A minibinder against an HTH marR-type domain-containing protein, followed mutation by mutation

The target is the HTH marR-type domain-containing protein from Erythrobacter.

Target sequence: MQSFLQNSFPGASFESEKGTTPLSTLKKRDAALSGALGLTTCLKPEAALMLELYEAGKEGRAVTVSVLGLTGGIAPTTTLRYLEALQKKGAVRRIAHKTDHRMTYVELTESAQAAMDAAFGG

Starting binder sequence: SEAALRFLISRARGYVQNFAEHVDDEARNGPPADPEVLSLFDQLYSFLSRMVARYGEELRRIGALEEARRLMRRIRRLRRRFERLLREAAQ

Predicted complex (target, then binder):
Amino acid sequence: MQSFLQNSFPGASFESEKGTTPLSTLKKRDAALSGALGLTTCLKPEAALMLELYEAGKEGRAVTVSVLGLTGGIAPTTTLRYLEALQKKGAVRRIAHKTDHRMTYVELTESAQAAMDAAFGG
Amino acid sequence: SEAALRFLISRARGYVQNFAEHVDDEARNGPPADPEVLSLFDQLYSFLSRMVARYGEELRRIGALEEARRLMRRIRRLRRRFERLLREAAQ
């Protein structure tokens, strides 16, 4: 089961390794509320983007700006605006693709990773 | 259950609309470069396809079967459009 489907369509997957984590609980509650309201997420865009980056990092996945906005359910111009704000705060960094300058990877900084681990580590 | 199917369709509707907005943006603002996006289209399509195959009768009873099929068709069209944009970007 792909991470996107598991996170975005709770109830379509029953996979759980061992019990409930704080992150999985938050994502399930956001999805439930969002679905009731006809939204993709009720989180502020900064939080939604940070959670997507955190999840991808735990899975060892590189994430481009395009994929991040799609999986996060955040409109494209909003995604770019909030990534820029997060970068200025020192929470994320952009990494240019070695061979295609139009592809930009995004990841959490070490300090942001540590903060997310403290909040959601389990 | 009927409530669970309505919920899943509503979420799919939202993501298909968001995908459409991203394809439009990439068409306007620069050629797309990330083929991983095709995988996301395929995942969403496959999810809806499995839901229709397994729950088609229930979807029909709650009046959601046609919407599910429309969403699947729209994903296919968006995927073809994104593939063209990728090919143009590779030139």

Every structure and every verdict on binding below comes from computation, and none has been measured.

Trial 1 begins from the starting design, which serves as the first parent sequence. It makes two mutations in the binder: asparagine 18 to glutamate and glutamine 43 to glutamate. Asn18, on helix 1, hydrogen-bonds to the backbone of the target's Gly69 and rests against Gly73. Gln43, on helix 2, lies against the target's Leu5. With both mutations in place, the modelled binder is much less sticky toward the target, so the parent sequence stays as it was. The prediction settles on no trustworthy arrangement of the complex, which leaves no new contacts to read. A likely reason is that negative charge suits one or both of these spots poorly, but the pair cannot say which.

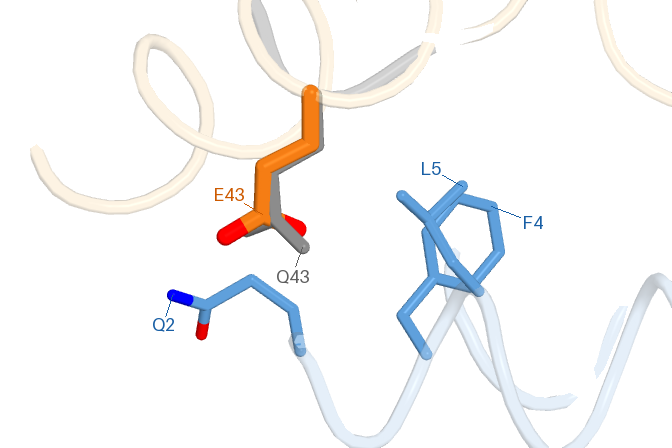
Binder mutation glutamine 43 to glutamate, laid onto the earlier design's pose, with the old side chain in gray, the new one in orange and target residues Gln2, Phe4 and Leu5 in blue. In every panel, a dashed line is a polar contact in that particular model; only those that persist from model to model count as bonds in the text.

Trial 2 changes proline 31 to alanine. Pro31 sits in the loop between helices 1 and 2, where it leans on the target's Arg102. The prediction for this mutation is essentially no change in binding, and the parent sequence is kept. Ala31 has no lasting contact with the target, but the neighboring Pro32 now rests against Arg102, while the binder's Ala33 lets go of Met103. Perhaps the neighbor's new contact makes up for the lost one.

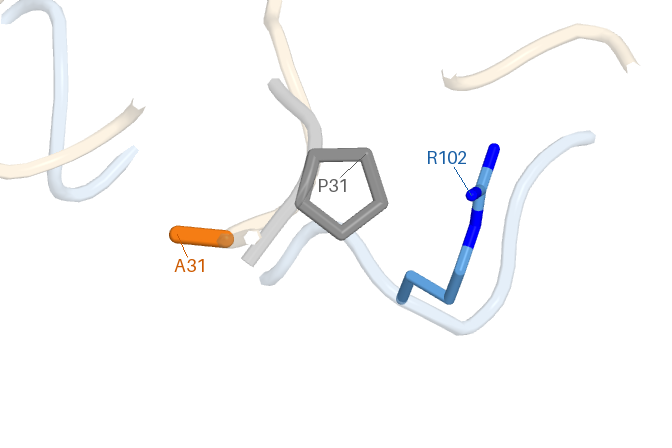
Binder mutation proline 31 to alanine, with target residue Arg102.

Trial 3 pairs arginine 11 to tyrosine with leucine 40 to glycine. Arg11, on helix 1, is a busy residue: its side chain hydrogen-bonds to the backbone of the target's Ser8, Ala31 and Thr40, and it also lies along Phe9 and Ala31. Leu40, on helix 2, is buried against Phe4, Val67, Leu70 and Thr71. The thing to know about this pair is that it is predicted to weaken the interaction with the target severely, so the parent sequence does not change. No reliable complex emerges from the modelling. Glycine has no side chain with which to fill leucine's place, and tyrosine lacks arginine's positive charge; either loss could plausibly matter, and the trial does not separate them.

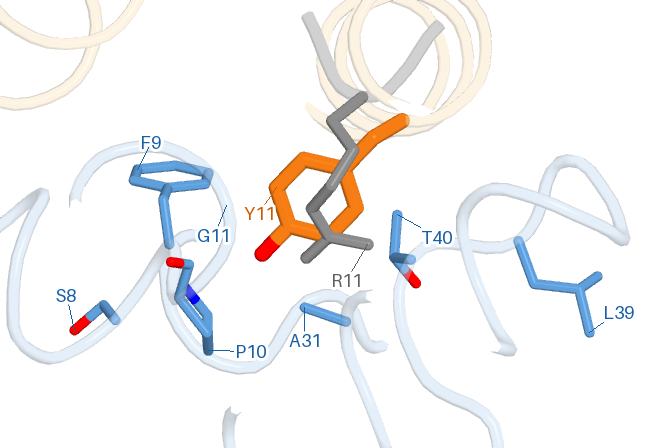
Binder mutation arginine 11 to tyrosine, with target residues Ser8, Phe9, Pro10, Gly11, Ala31, Leu39 and Thr40.

Trial 4 is a single mutation, phenylalanine 19 to glutamate. Phe19 is on helix 1 and presses its ring against the target's Phe4 and Leu70, both greasy residues. Bottom line on Phe19 to glutamate: far poorer predicted binding, and the parent sequence stands. Again the model cannot place the complex with confidence. Since nothing else was altered, the mutation itself is responsible, probably because it puts a charged group where an oily one had been lying against oily neighbors.

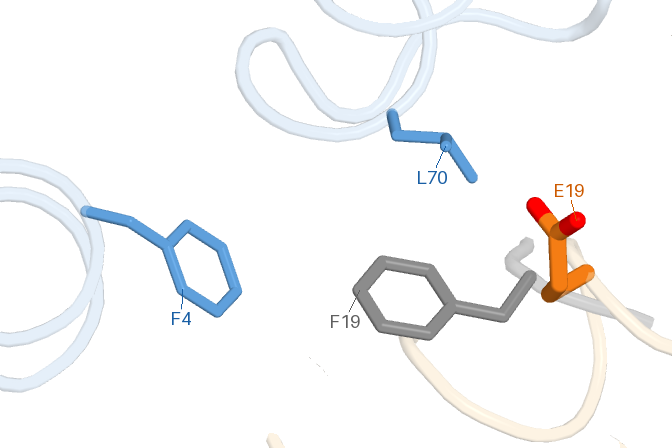
Binder mutation phenylalanine 19 to glutamate, laid onto the earlier design's pose, with target residues Phe4 and Leu70.

Trial 5 turns valine 37 into aspartate. Val37 is on helix 2, and its small nonpolar side chain touches the target's Leu70. Set against the parent sequence, the mutant is predicted to be far worse, and it is not carried forward. No dependable pose is found here either. The likely explanation is much like that for position 19: a negative charge facing leucine gains nothing and loses a nonpolar contact.

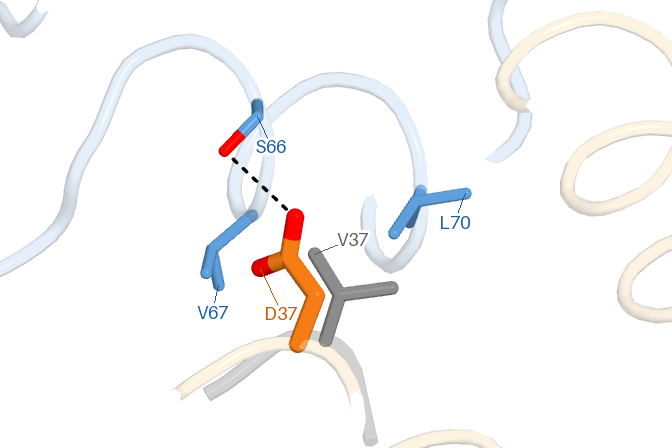
Binder mutation valine 37 to aspartate, with target residues Ser66, Val67 and Leu70.

Trial 6 combines aspartate 34 to tyrosine with phenylalanine 47 to tyrosine. Asp34, in the loop, hydrogen-bonds to the target's Thr64 and sits against Thr64 and Met103. Phe47, on helix 2, is packed among Leu5, Phe9 and Ala12 of the target. Given these two mutations, the variant is expected to fall short of the parent sequence, which therefore remains in place. The contacts look busier, not poorer: Tyr34 lies against Thr64, His97 and Met103 and hydrogen-bonds to His97 and Tyr105, Tyr47 keeps all of its predecessor's neighbors, and the binder's Arg11 adds a hydrogen bond to the target's Ser34. On the other side of the ledger, the binder's Ala33 loses Met103 and the backbone of its Ala89 loses a hydrogen bond to Arg102. These contacts do not clearly explain the result.

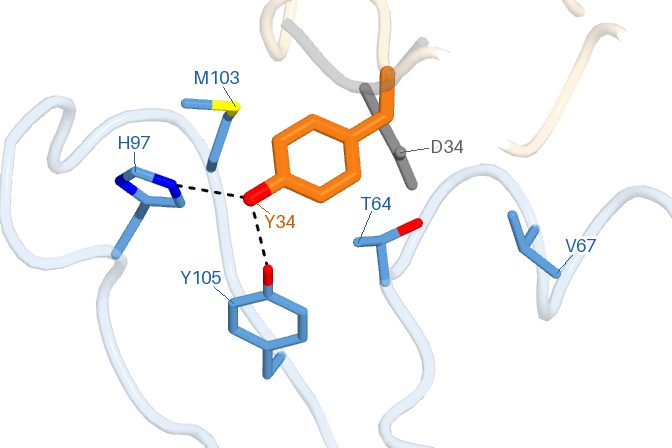
Binder mutation aspartate 34 to tyrosine, with target residues Thr64, Val67, His97, Met103 and Tyr105.

Trial 7 makes phenylalanine 7 to leucine and alanine 33 to methionine together. Phe7, near the start of helix 1, rests on the target's Ala31, Ala32 and Gly35. Ala33, in the loop, touches Arg102 and Met103. In the models, the pair renders the binder neither noticeably more nor less sticky toward the target, and the parent sequence is retained. Leu7 still covers Ala32 and Gly35, while Met33 keeps only a slight contact with Met103. Elsewhere the binder's Arg11 hydrogen-bonds to Ser34, Gln43 reaches Phe4 and Phe47 reaches Phe14. Leucine is also nonpolar, which may be why it passes at position 7.

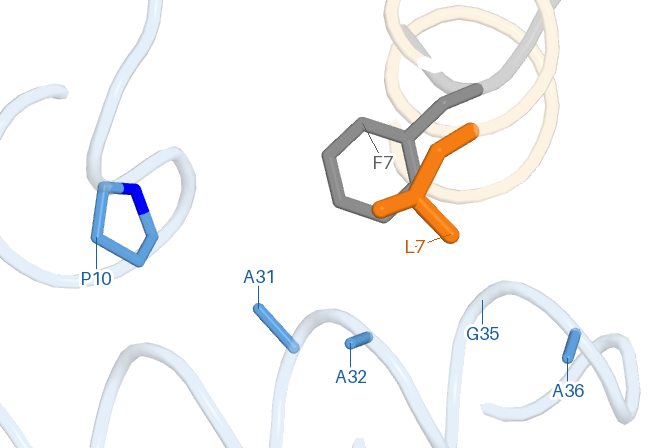
Binder mutation phenylalanine 7 to leucine, with target residues Pro10, Ala31, Ala32, Gly35 and Ala36.

Trial 8 changes arginine 11 to alanine and alanine 33 to leucine. Arg11 has the backbone hydrogen bonds and the packing described in trial 3, and Ala33 again lies beside the target's Arg102 and Met103. The two mutations together give a much worse binder by prediction, so the parent sequence is unchanged. No credible pose is available to compare. Alanine is too short and too nonpolar to replace arginine's hydrogen bonds, which may be the cause, though the larger leucine at position 33 cannot be ruled out.

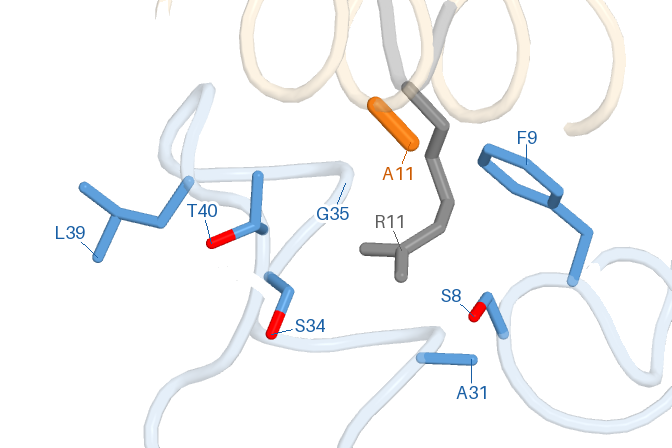
Binder mutation arginine 11 to alanine, with target residues Ser8, Phe9, Ala31, Ser34, Gly35, Leu39 and Thr40.

Trial 9 introduces leucine 8 to serine and tyrosine 15 to phenylalanine, both on helix 1. Leu8 sits against the target's Phe9 and Ala12. Tyr15 is packed against Phe4, Ser8, Phe9 and Thr40 and hydrogen-bonds to the target's Ser8. The thing to know about this pair is that it is predicted to strengthen the interaction with the target, and the double mutant becomes the new parent sequence. Ser8 of the binder now only grazes Phe9. Phe15 gives up the hydrogen bond but keeps every packing neighbor and adds Gly73. Arg11 forms a salt bridge with the target's Asp30 and leans on Thr40, while Phe7 trades Ala31 and Ala32 for Ala36. A purely nonpolar ring may suit the surroundings of position 15 better, but the trial does not isolate it from the serine.

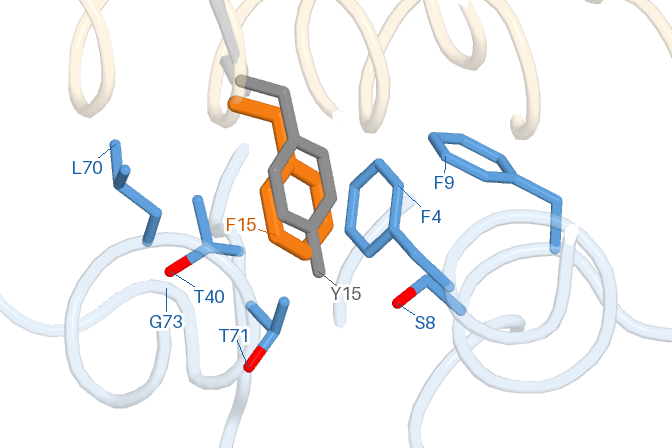
Binder mutation tyrosine 15 to phenylalanine, with target residues Phe4, Ser8, Phe9, Thr40, Leu70, Thr71 and Gly73.

Trial 10 tests the new phenylalanine 15 by changing it to lysine. In the parent sequence, that ring touches the target's Phe4, Ser8, Phe9, Thr40 and Gly73. Bottom line on Phe15 to lysine: much poorer binding is predicted, and the parent sequence is kept. Lys15 holds on to Ser8 alone. Arg11 also loses its salt bridge with Asp30 and its hydrogen bond to the backbone of Thr40, though it gains one to Ser34, and Phe7 moves back from Ala36 to Ala31 and Ala32. The probable reason is that a charged, flexible chain cannot stand in for a nonpolar ring beside Phe4 and Phe9.

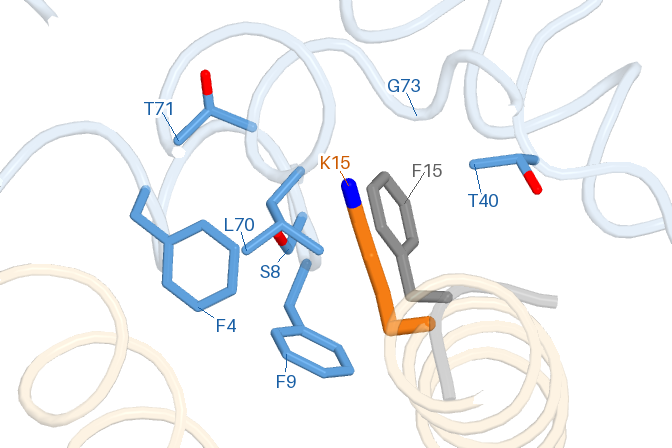
Binder mutation phenylalanine 15 to lysine, with target residues Phe4, Ser8, Phe9, Thr40, Leu70, Thr71 and Gly73.

Trial 11 returns to the same position with phenylalanine 15 to histidine, joined by glutamate 26 to arginine. Glu26, toward the end of helix 1, hydrogen-bonds to the target's Ser66. Compared with the parent sequence, this variant is predicted to be worse, and it is set aside. His15 stays near Phe4, Ser8 and Thr40 and hydrogen-bonds to Ser8, but it no longer meets Phe9 or Gly73. Arg26 finds no stable partner. Arg11 loses its salt bridge with Asp30 and its packing on Thr40, gaining contacts with Ser8 and Ser34; Asn18 loses its hydrogen bond to the backbone of Gly69; and His22 now touches Ser66. Histidine is aromatic but more polar than phenylalanine, which may count against it, although the change at position 26 may share the blame.

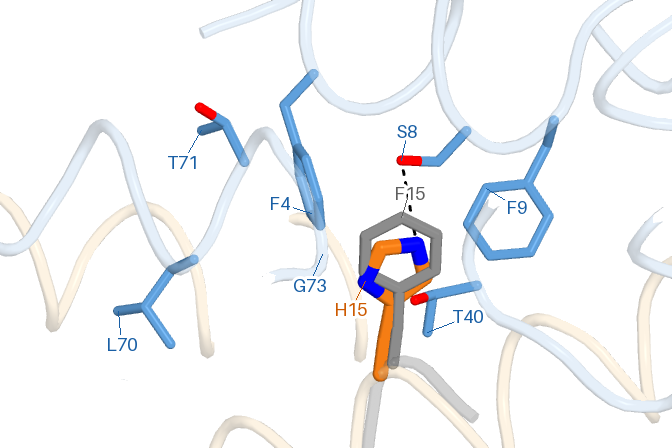
Binder mutation phenylalanine 15 to histidine, with target residues Phe4, Ser8, Phe9, Thr40, Leu70, Thr71 and Gly73.

Trial 12 moves to helix 2 with leucine 44 to methionine and phenylalanine 47 to tyrosine. Leu44 lies against the target's Phe9, and Phe47 against Leu5, Phe9 and Ala12. Given these mutations, the variant is expected to surpass the parent sequence in binding the target, and it takes over as the parent. Met44 reaches Phe4 as well as Phe9, while Tyr47 keeps the same neighbors as before. Arg11 gains Gly35 but loses its packing on Thr40, Phe15 leaves Ser8, and Gln43 gives up a hydrogen bond to the backbone of Phe4. The longer methionine's extra contact is a plausible source of the gain, but the two mutations were not tested apart. The same tyrosine was part of the losing pair in trial 6, so its own effect is still open.

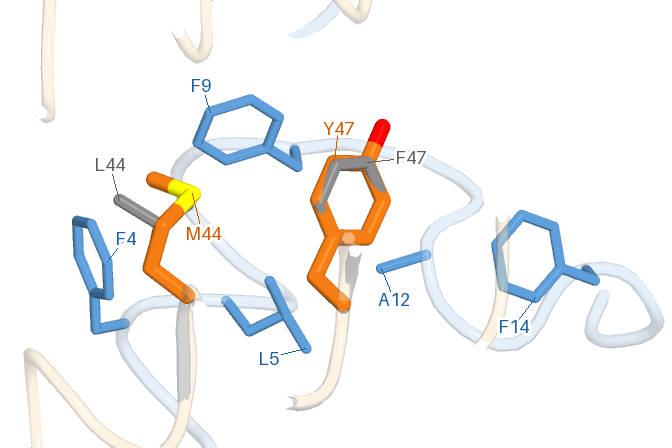
Binder mutations leucine 44 to methionine and phenylalanine 47 to tyrosine, with target residues Phe4, Leu5, Phe9, Ala12 and Phe14.

Trial 13 applies valine 37 to glutamine and tyrosine 47 to aspartate. Val37 still touches the target's Leu70, and Tyr47 lies among Leu5, Phe9 and Ala12. The pair is modelled as making the binder far less sticky toward the target, so the parent sequence holds. No convincing complex is predicted. Both mutations put more polar groups against nonpolar neighbors, the probable trouble, but their shares cannot be divided.

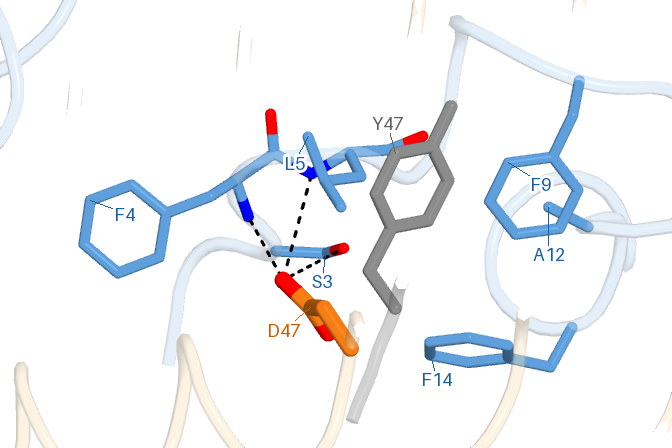
Binder mutation tyrosine 47 to aspartate, with target residues Ser3, Phe4, Leu5, Phe9, Ala12 and Phe14.

Trial 14 places methionine at two helix 2 positions, replacing glutamate 36 and tyrosine 55. Glu36 lies against the target's Val67, and Tyr55 against Phe14. The double mutant is predicted to be a much worse binder, and the parent sequence remains. Here the binder docks in a different pose: Met36 now meets Leu80, and Met55 has no lasting contact. With the whole arrangement shifted, the contacts cannot show which replacement did the harm, or why.

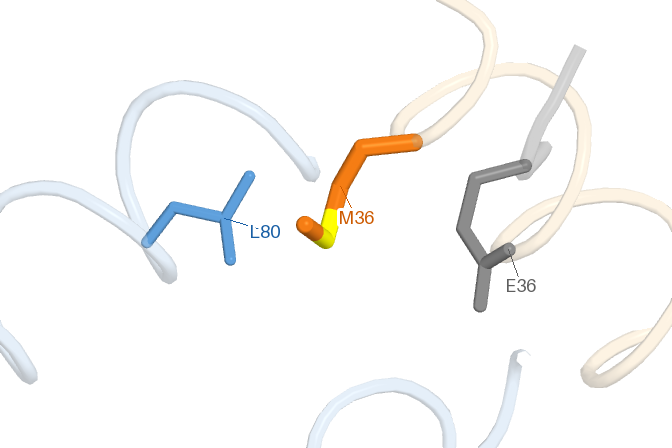
Binder mutation glutamate 36 to methionine, with the old binder laid onto the new pose and target residue Leu80.

Trial 15 joins arginine 11 to methionine with glutamine 43 to aspartate. In the current parent, Arg11 hydrogen-bonds to the backbone of the target's Ser8 and Thr40, forms a salt bridge with Asp30, and lies against Phe9, Ala31 and Gly35. Gln43 touches Gln2 and Phe4 and hydrogen-bonds to the backbone of Leu5. The thing to know about this pair is that it is predicted to weaken the interaction drastically; the parent sequence is untouched. Met11 still packs against Phe9, Ala31 and Gly35, and adds Ser34, but the hydrogen bonds and salt bridge are gone. Asp43 merely rests on Leu5. Met44 gains Leu5, and the binder's Ala12 loses Phe9. Packing alone apparently does not replace arginine's polar and charged contacts, though aspartate 43 may contribute to the loss.

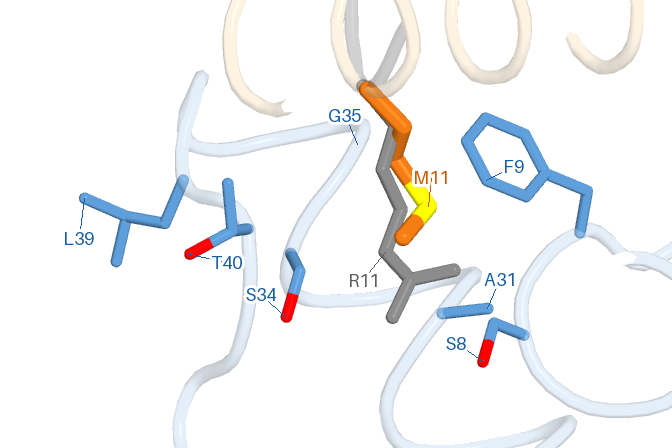
Binder mutation arginine 11 to methionine, with target residues Ser8, Phe9, Ala31, Ser34, Gly35, Leu39 and Thr40.

Trial 16 is a single mutation, histidine 22 to tryptophan. His22, on helix 1, sits against the target's Gly69, Leu70 and Pro76 and hydrogen-bonds to the backbone of Ile74. Bottom line on His22 to tryptophan: improved predicted binding, and the mutant becomes the parent sequence. Trp22 keeps all of those contacts, including the hydrogen bond, and spreads onto Val65, Ser66, Ala75 and Thr79. The gain belongs to this mutation alone, and the likely reason is size: a larger aromatic side chain covers more of a mostly nonpolar patch.

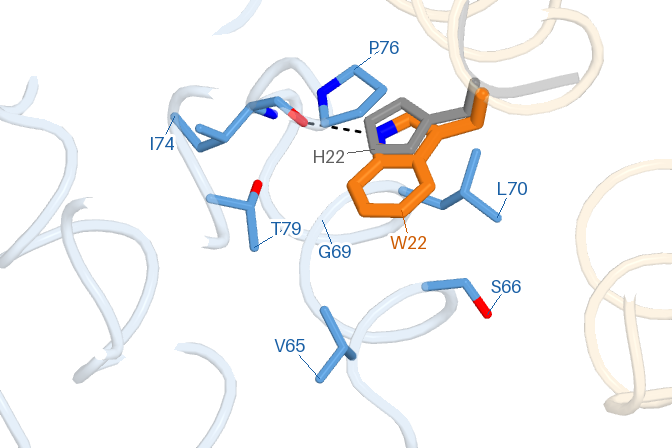
Binder mutation histidine 22 to tryptophan, with target residues Val65, Ser66, Gly69, Leu70, Ile74, Pro76 and Thr79.

Trial 17 makes asparagine 18 to serine and alanine 89 to glycine. Asn18 hydrogen-bonds to the backbone of the target's Gly69 and Ile74 and rests on Gly73; Ala89, on helix 3, only brushes Arg102. Measured against the parent sequence, the variant is predicted to be far worse, and it is dropped. Ser18 has just a faint contact with Gly73 and Ile74, whereas the backbone of Gly89 gains a hydrogen bond to Arg102. Arg11 and Phe15 both pick up Ser8, and Gln43 loses a hydrogen bond to the backbone of Met1. Serine is probably too short to do asparagine's work, though the glycine was not tested separately.

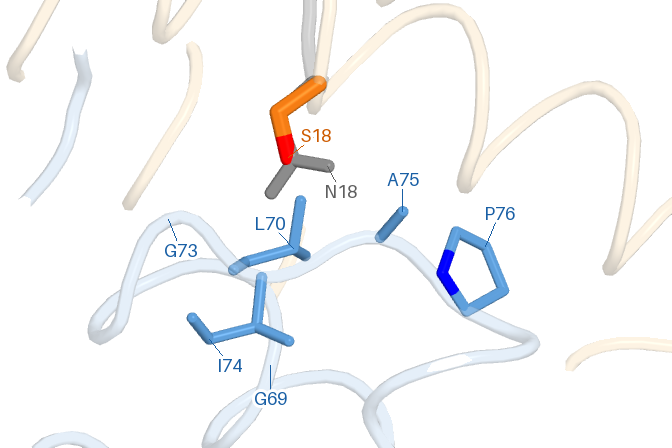
Binder mutation asparagine 18 to serine, with target residues Gly69, Leu70, Gly73, Ile74, Ala75 and Pro76.

Trial 18 tries phenylalanine 7 to leucine again, this time alone. Phe7 now lies against the target's Gly35 and Ala36. Given this mutation, the variant is expected to roughly equal the parent sequence in binding the target, so the parent is kept. Leu7 touches the same residues. Farther away, Glu36 loses Met1 and Arg54 loses Phe14, with no evident cost. One nonpolar side chain seems to serve about as well as the other here.

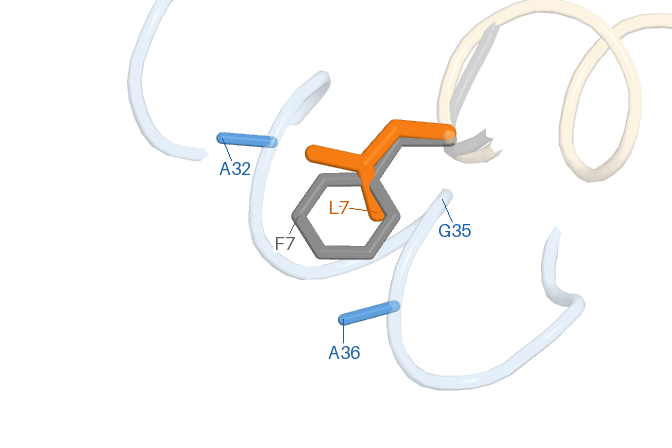
Binder mutation phenylalanine 7 to leucine, with target residues Ala32, Gly35 and Ala36.

The best design overall is therefore the one from trial 16. It differs from the start by leucine 8 to serine, tyrosine 15 to phenylalanine, histidine 22 to tryptophan, leucine 44 to methionine and phenylalanine 47 to tyrosine. It is predicted to bind far better than the starting design, through an interface modelled with confidence.

Final binder sequence: SEAALRFSISRARGFVQNFAEWVDDEARNGPPADPEVLSLFDQMYSYLSRMVARYGEELRRIGALEEARRLMRRIRRLRRRFERLLREAAQ

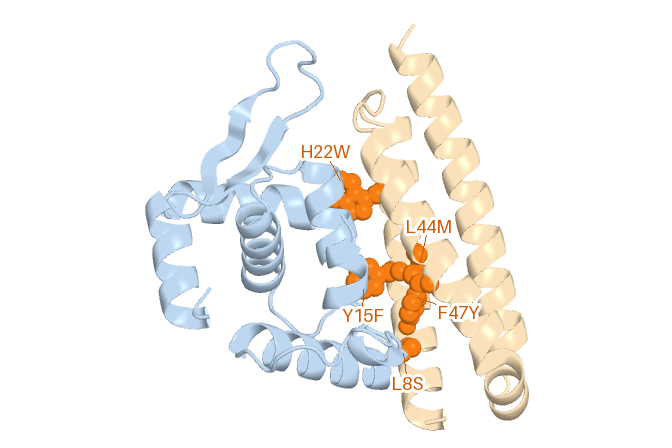
The whole final complex, with the target in pale blue, the binder in pale orange and the side chains that differ from the start as orange spheres.

What the predictions favor for this target is a nonpolar core on binder helices 1 and 2, framed by a few well-placed polar side chains. The firmest lessons come from mutations tested alone. Position 19 should stay nonpolar beside the target's Phe4 and Leu70, since glutamate fails there, and position 37 should stay nonpolar beside Leu70, since aspartate fails. Position 15 favors phenylalanine: lysine alone is much worse, while the cases against histidine and the original tyrosine rest on paired mutations. Position 22 rewards a large aromatic, with tryptophan beating histidine.

Other lessons are more tentative. Arginine 11 looks important, because tyrosine, alanine and methionine all came with large predicted losses, but each had a partner mutation. Asparagine 18 seems suited to the backbone around Gly69 and Ile74, and glutamine 43 to the stretch from Met1 to Leu5; their replacements also failed only in pairs. Leucine 40 appears to need its bulk. Methionine 44 and tyrosine 47 work together, and aspartate at 47 is best avoided, though it too was tested with a partner.

Some positions are forgiving. Position 7 accepts phenylalanine or leucine, and position 31 accepts proline or alanine. Above all, the predictions advise against putting acidic side chains into the nonpolar core, and against judging a mutation by how many new contacts it appears to make: tyrosine 34 gained partners, yet its pair still lost ground.